Biochemist: What are the two sequences?

Structural biologist: The target is a DUF177 domain-containing protein from an Acholeplasmataceae bacterium, possibly just one domain of it: MKWSLQQLHKHNGKPFSFSGTFNFEKEIENISDILGISEVEVEGIGRNVFEDDFKFDLHIRATLTLEDARTLEPVLYPLDLEVSEVFSTNPDNADAYFVEKNTIDLRPLVWECILLEKPMRIVKEEVTDN

The starting design is a 92-residue minibinder: MKTKIQKIAELFAKYLKVSVGVESAEIKYDEKDPNIARVKAIYDGIKFEFTIYKNGIDVTINPENPDPDSAPNKYRLMSRKADKFVKWIKSQ

The two are predicted to dock like this:
Amino acid sequence: MKWSLQQLHKHNGKPFSFSGTFNFEKEIENISDILGISEVEVEGIGRNVFEDDFKFDLHIRATLTLEDARTLEPVLYPLDLEVSEVFSTNPDNADAYFVEKNTIDLRPLVWECILLEKPMRIVKEEVTDN
Amino acid sequence: MKTKIQKIAELFAKYLKVSVGVESAEIKYDEKDPNIARVKAIYDGIKFEFTIYKNGIDVTINPENPDPDSAPNKYRLMSRKADKFVKWIKSQ
Repeated sequence: MKWSLQQLHKHNGKPFSFSGTFNFEKEIENISDILGISEVEVEGIGRNVFEDDFKFDLHIRATLTLEDARTLEPVLYPLDLEVSEVFSTNPDNADAYFVEKNTIDLRPLVWECILLEKPMRIVKEEVTDN
Repeated sequence: MKTKIQKIAELFAKYLKVSVGVESAEIKYDEKDPNIARVKAIYDGIKFEFTIYKNGIDVTINPENPDPDSAPNKYRLMSRKADKFVKWIKSQ
């Protein structure tokens, strides 16, 4: 799920659909509270919304195996996400995902979505409000 | 002995290592102001420094990227993870 801007402009502003999978097993090796991750299934629609700006509507499905911070027991955490993001070449557009090297690659965005959706499971006893 | 900000910095460093997957996380307490702390981390080869301080009654965590133009999407991710952590702290 990677395109050059030239490839995307060939759709002439019409929406296009796509689907595929990602494997993030290497990425979780550095994340100690994730014990496993299923193959990540992605379905989506992309379209040109303005100049070199492209909007992507994604449906992301996966299952995480998480470690409970207190019990250390495995917990299955299903993910079923609907995500909408704009990709832009404009570095001043803080609300958009920045397009690097005139290429849109969904892999980093999908990983970001998984990381942001994962619940907080750190030990709470070390955080004290007066 | 540790202030609220210093305790939050320790928990944030743990959060970055355990839940975000940073390569390293180092805490530096401000020598003059115990209500300021910094966490230095490396994410996907990019160095980030988070400044943790009080803003009124609220805790603020701001990531800093020395060259934001080289890694704007990673800066965006780190900012969002910091915001999520702060919201979680406030809900406790």

Biochemist: Where do they meet?

Structural biologist: The binder's first helix lies against the target's S32, D33 and a loop running from K118 through M120 and I122 to V127. Its second helix shares that loop and also covers the target's helical E112, L115 and L116, along with E85, Y97 and F98. Every structure and change in binding here is a computational prediction, not an observation.

Biochemist: What does S to D at position 19 do to the binder?

Structural biologist: The score is essentially unchanged. In the first helix, S19 hydrogen-bonds to the target's D33 and K118. Aspartate forms a salt bridge with K118 but puts negative charge beside D33, and the binder's V18 loses its contacts. Gain and cost may cancel, and the starting design remains the incumbent.

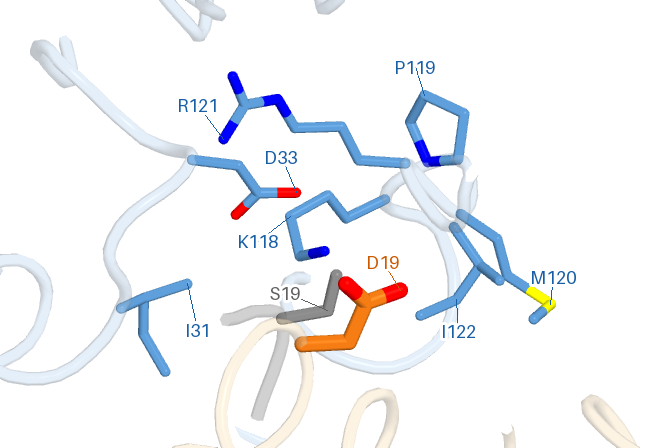
S to D at position 19 near the target's D33 and K118, with the old side chain gray, the new one orange and target residues blue. Here and below, any dashes link polar atoms that lie close in one sampled model; a bond that most other predictions lack is treated as absent in the text.

Biochemist: And G to L at position 21?

Structural biologist: That candidate is far inferior by the score and is dropped. G21 sits in a loop, just brushing the target's N30 and I31. With leucine, no reliable pose emerges, so I can only infer that the loop needs glycine's small size or backbone freedom.

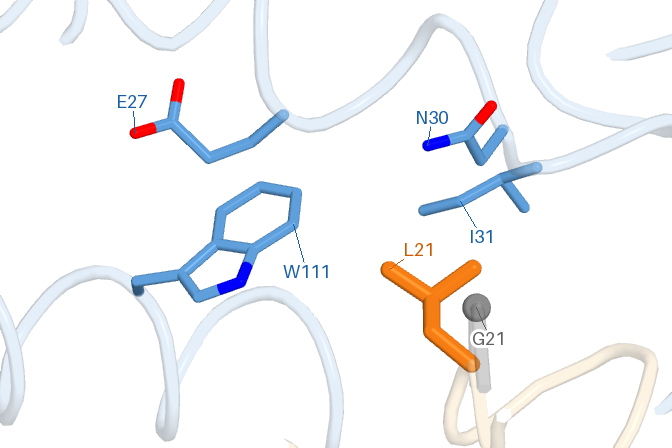
G to L at position 21, with the target's N30 and I31.

Biochemist: What about L to V at position 11 with W to S at position 88?

Structural biologist: The modelled interaction holds about steady, so the incumbent stays. L11 in the first helix rests on the target's I122 and V127, whereas valine only grazes I122. W88 in the second helix covers the target's M120, I122 and K124, and serine keeps only M120. The contacts don't explain why losing so much packing costs so little.

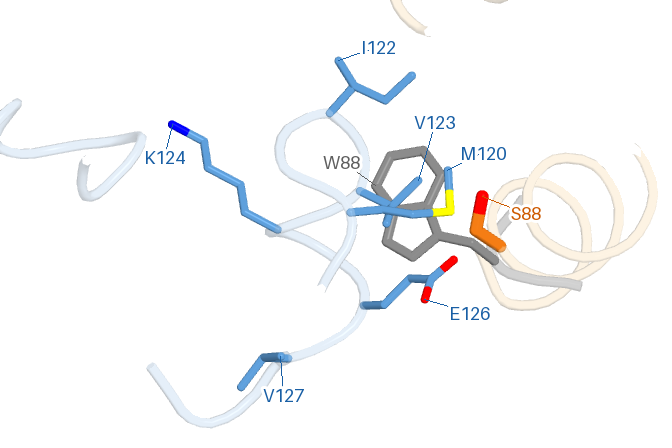
W to S at position 88, with the target's M120, I122 and K124.

Biochemist: How does F to L at position 85 fare?

Structural biologist: It is inferior by the score and goes no further. The binder's F85, in the second helix, lies against the target's M120 and I122. The leucine version cannot be placed with confidence. Perhaps the ring fills that greasy space, or supports the binder's fold, in a way leucine cannot.

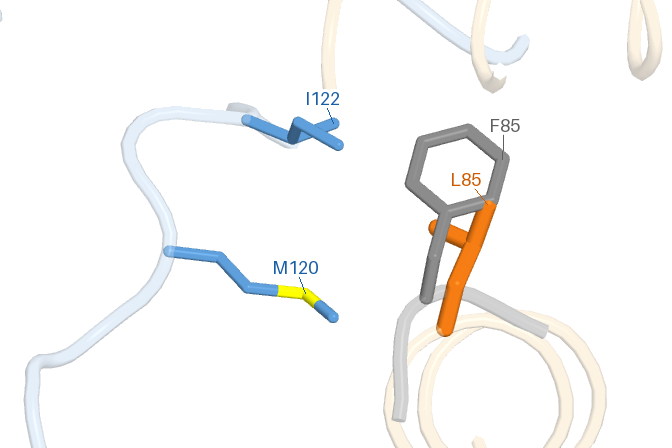
F to L at position 85, with the target's M120 and I122.

Biochemist: Take S to Y at position 19 together with L to K at position 77.

Structural biologist: The modelled interaction gets much weaker, and neither swap is kept. Again there is no trustworthy pose. Tyrosine might crowd the space by the target's D33 and K118. Lysine brings charge where L77, in the second helix, packs against the target's E112 and nonpolar L116. Either could be responsible.

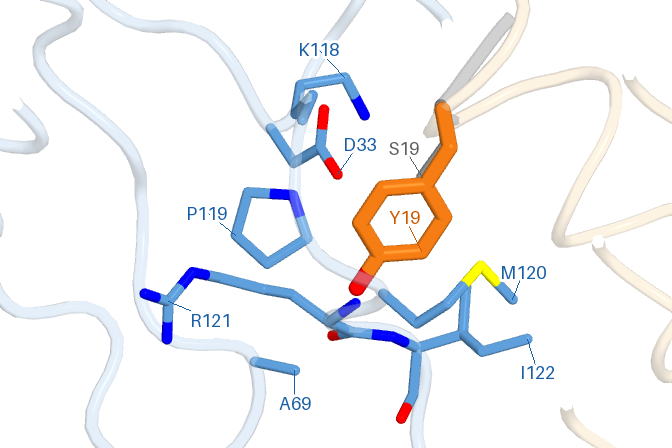
S to Y at position 19, laid onto the earlier design's pose, with the target's D33 and K118.

Biochemist: And L to W at position 77 with Q to N at position 92?

Structural biologist: This candidate is far superior by the score and becomes the incumbent. Where leucine touches the target's E112 and L116, tryptophan spans E112 and Y97. Nearby, the binder's R76 hydrogen-bonds to the A94 backbone, R80 bonds to Y97, and K81 leaves L116 and the L115 backbone for a salt bridge with E112. At the binder's tail, asparagine loosens the contact glutamine makes with the target's K124. The broad ring seems the likelier contributor, but the swaps aren't separated.

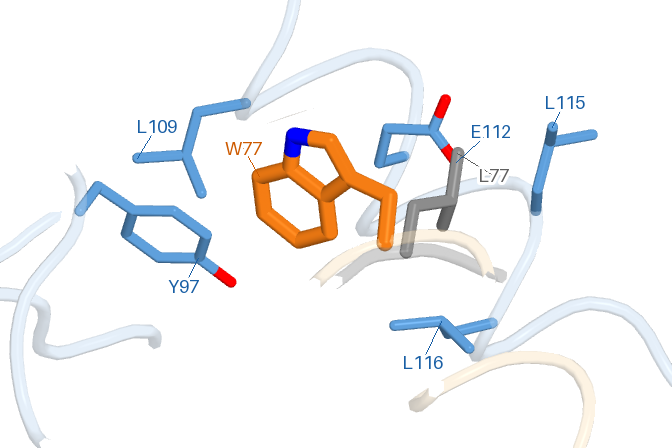
L to W at position 77, with the target's Y97, E112 and L116.

Biochemist: On that background, what does K to L at position 81 do?

Structural biologist: The modelled interaction gets stronger, making this the new incumbent. Lysine, in the second helix, pairs with the target's E112 and touches L115, while leucine settles against L116. The binder's K74 takes over the E112 salt bridge, and W77 shifts from Y97 to L115 and hydrogen-bonds to the E112 backbone. R76 loses its contacts with A94 and Y97. I infer that a nonpolar side chain suits this leucine patch, especially when another residue can satisfy the acid.

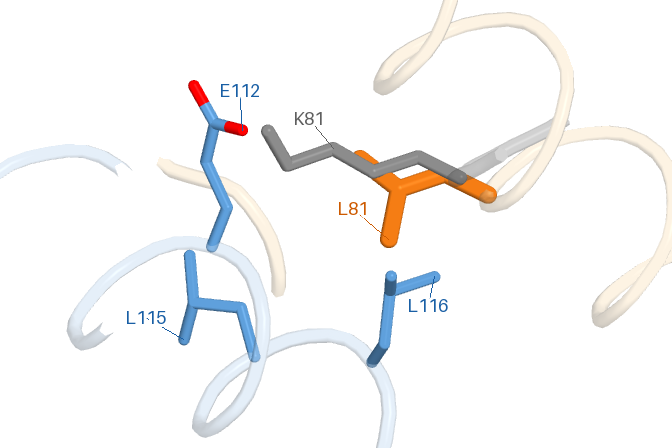
K to L at position 81, with the target's E112, L115 and L116.

Biochemist: What comes of V to K at position 18 plus L to F at position 81?

Structural biologist: By the score it is inferior, so both are discarded. V18, in the first helix, makes backbone hydrogen bonds with the target's S32 and D33 and packs against D33 and I122. Lysine retains only the S32 bond. Phenylalanine reaches both L115 and L116, but the binder's W77 moves back to Y97, giving up L115 and its bond to E112. The larger ring may displace its neighbour, though the losses at 18 could matter as much.

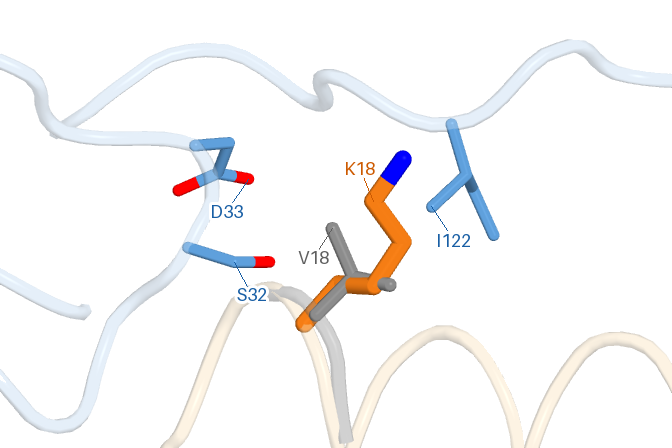
V to K at position 18, with the target's S32, D33 and I122.

Biochemist: Suppose it's V to I at position 18, with K to E at position 28.

Structural biologist: That scores level with the incumbent, which stays. Isoleucine preserves both backbone bonds and trades packing on the target's I122 for S32, while the binder's L11 picks up I122. Position 28, on a strand, has no lasting target contact with either charge. A similar branched side chain appears tolerable at 18.

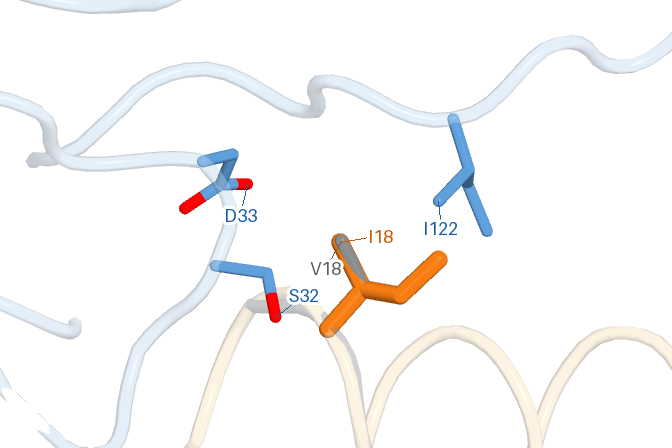
V to I at position 18, with the target's S32, D33 and I122.

Biochemist: How about L to I at position 11 and G to T at position 21?

Structural biologist: The modelled interaction weakens sharply, and the pair is rejected. Position 11 only skims the target's I122 and V127 either way. Threonine packs more closely than glycine on the target's N30 and I31, and the binder's N73 gains a bond to E100. But S19 loses its bond to K118, and both K74 and W77 lose theirs to E112. Given the leucine result at 21, I suspect replacing glycine disturbs the fit, though position 11 may contribute.

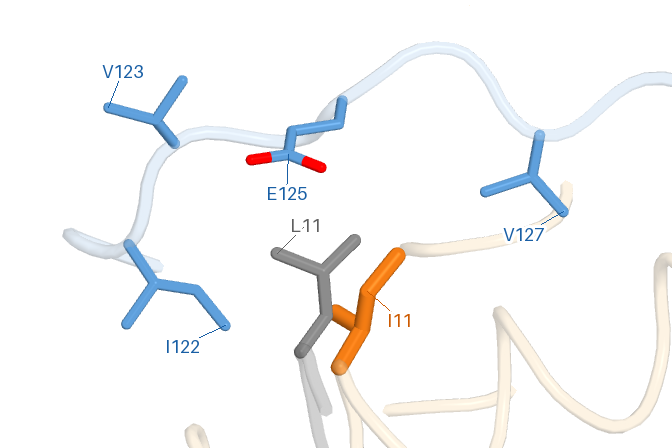
L to I at position 11, with the target's I122, V123 and V127.

Biochemist: And N to D at position 73 with I to E at position 89?

Structural biologist: The candidate is inferior by the score, so the incumbent stands. Both positions are in the second helix. Aspartate keeps asparagine's contact with the target's Y97 and its bond to the F98 backbone, but stops packing on F98. Glutamate turns a glancing contact with the target's K124 into a salt bridge and a backbone hydrogen bond. Meanwhile, the binder's R76 loses its salt bridge to the target's E85, and K4 and V18 lose packing. The new ion pair apparently doesn't repay those losses.

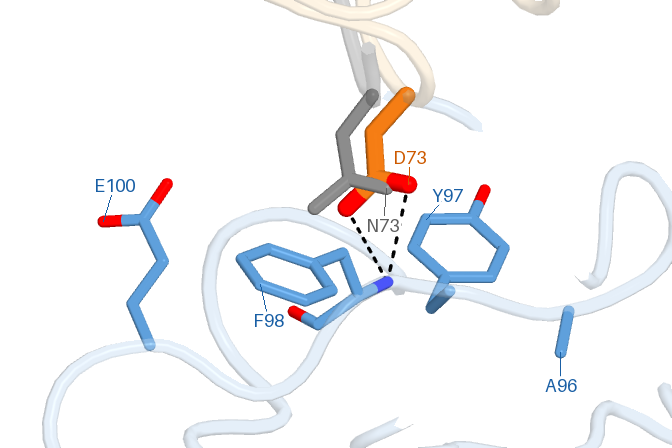
N to D at position 73, with the target's Y97, F98 and E100.

Biochemist: What happens with K to V at position 14?

Structural biologist: The score hardly moves, and the swap isn't adopted. Either side chain only grazes the target's I122 from the first helix. The binder's L11 and Y15 gain packing on I122, without evident benefit.

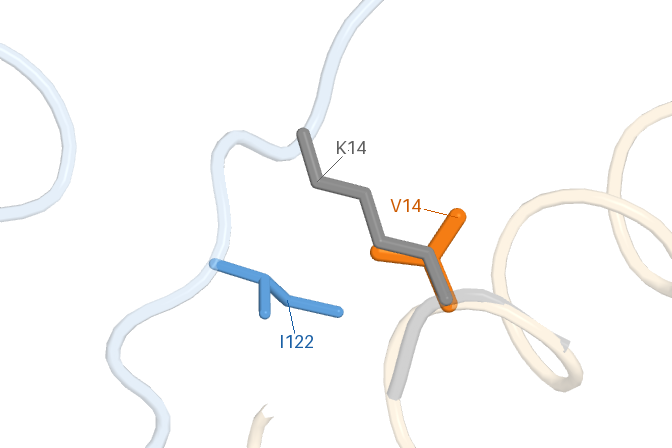
K to V at position 14, with the target's I122.

Biochemist: And K to S at position 17 alongside R to N at position 80?

Structural biologist: It ties with the incumbent, which is retained. Position 17, in the first helix, stays at the fringe of the target's N30. In the second helix, asparagine rests on the target's L116 as arginine does. Neither positive charge has a salt bridge in the incumbent, which may be why they seem dispensable.

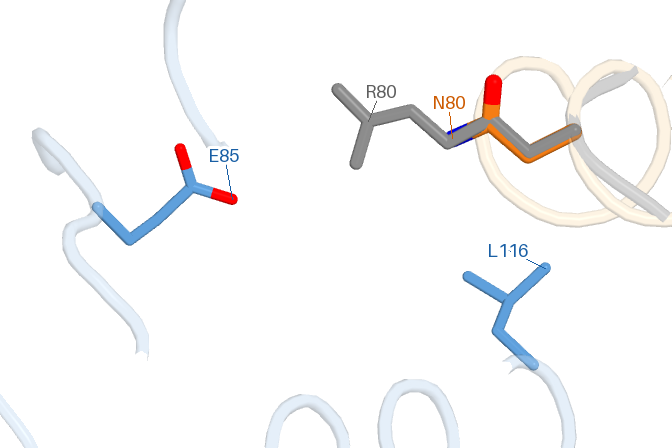
R to N at position 80, with the target's E85 and L116.

Biochemist: What about T to S at position 3?

Structural biologist: The modelled interaction is much the same, so threonine stays. It lies in the binder's opening loop with no steady target contact, and serine merely brushes the target's N130.

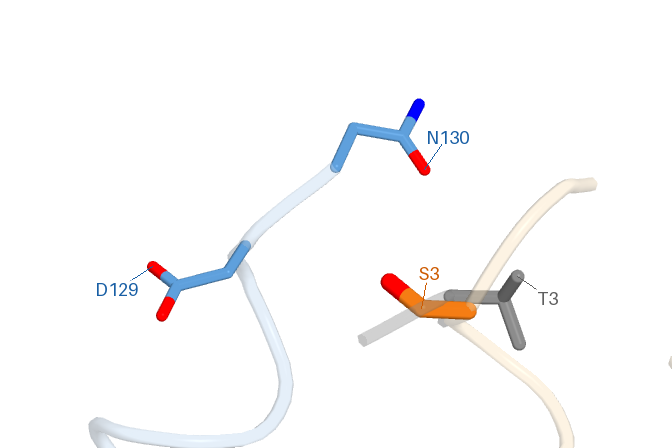
T to S at position 3, with the target's D129 and N130.

Biochemist: And K to Y at position 4?

Structural biologist: There is no real difference by the score, and the incumbent holds. Lysine, early in the first helix, touches the target's V127. Tyrosine extends that to T128 and D129, and the binder's Y43 gains a hydrogen bond to the target's W111. Covering more of a possibly mobile tail may be worth little.

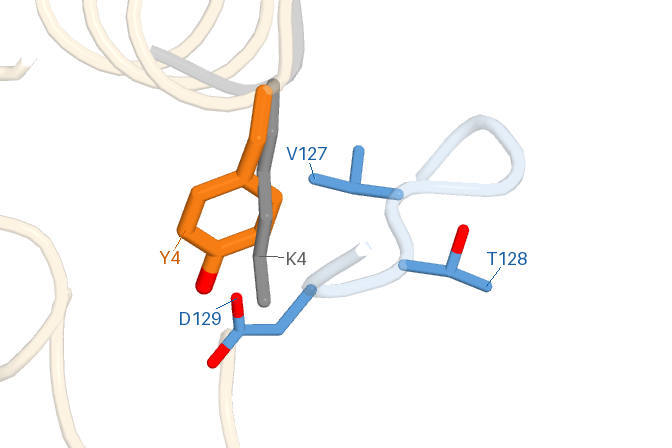
K to Y at position 4, with the target's V127, T128 and D129.

Biochemist: How does Y to Q at position 15 with W to F at position 88 turn out?

Structural biologist: The modelled interaction gets far weaker, and neither is carried forward. Y15, in the first helix, lies on the target's M120. Glutamine touches M120 and I122, but offers a polar amide to a greasy surface. Phenylalanine keeps tryptophan's packing on M120 and I122, yet loses V123 and K124, including a backbone hydrogen bond. The binder's S91 and K84 also lose bonds to K124 and L115, respectively. Serine at 88 is tolerated in an earlier background, so I can't simply blame the smaller ring.

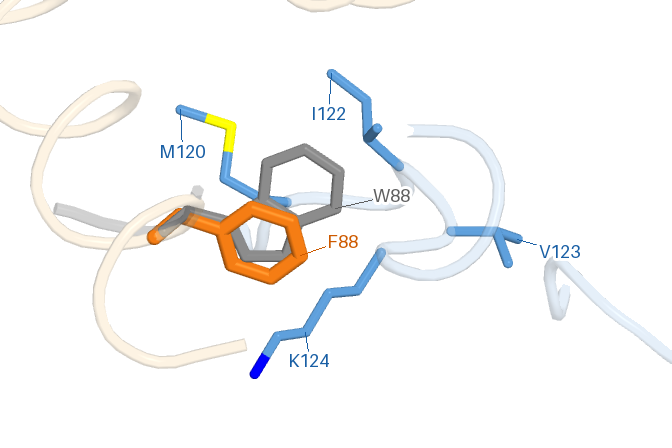
W to F at position 88, with the target's M120, I122, V123 and K124.

Biochemist: Which design comes out best overall?

Structural biologist: The one carrying L to W at position 77, K to L at position 81 and Q to N at position 92. It is far superior to the start by the score, with a confidently predicted interface: MKTKIQKIAELFAKYLKVSVGVESAEIKYDEKDPNIARVKAIYDGIKFEFTIYKNGIDVTINPENPDPDSAPNKYRWMSRLADKFVKWIKSN

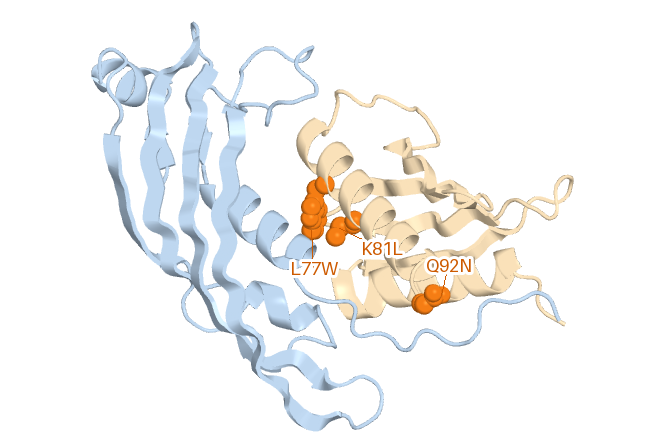
The whole final complex, with the target pale blue, the binder pale orange and side chains that differ from the start as orange spheres.

Biochemist: So what does this target want from a binder?

Structural biologist: The predictions favor a second helix presenting a broad aromatic at 77 and leucine at 81 to the target's E112, L115 and L116. Around them, the binder's K74 and R76 pair with the target's E112 and E85, N73 meets Y97 and F98, and K84 bonds to the target's backbone. The binder's Y15 and W88 cover the nonpolar stretch around M120, although their separate contributions are unresolved, and 85 does better as phenylalanine than leucine. Near the target's S32 and D33, the preference seems to be for a branched nonpolar residue at 18, a small polar one at 19 and glycine at 21.

The predictions argue against replacing that glycine and, less certainly, against extra bulk at 19 or 81, lysine at 18 or 77, and acids at 73 and 89 together. The swaps at peripheral positions 3, 4, 14, 17 and 28 bring no predicted gain.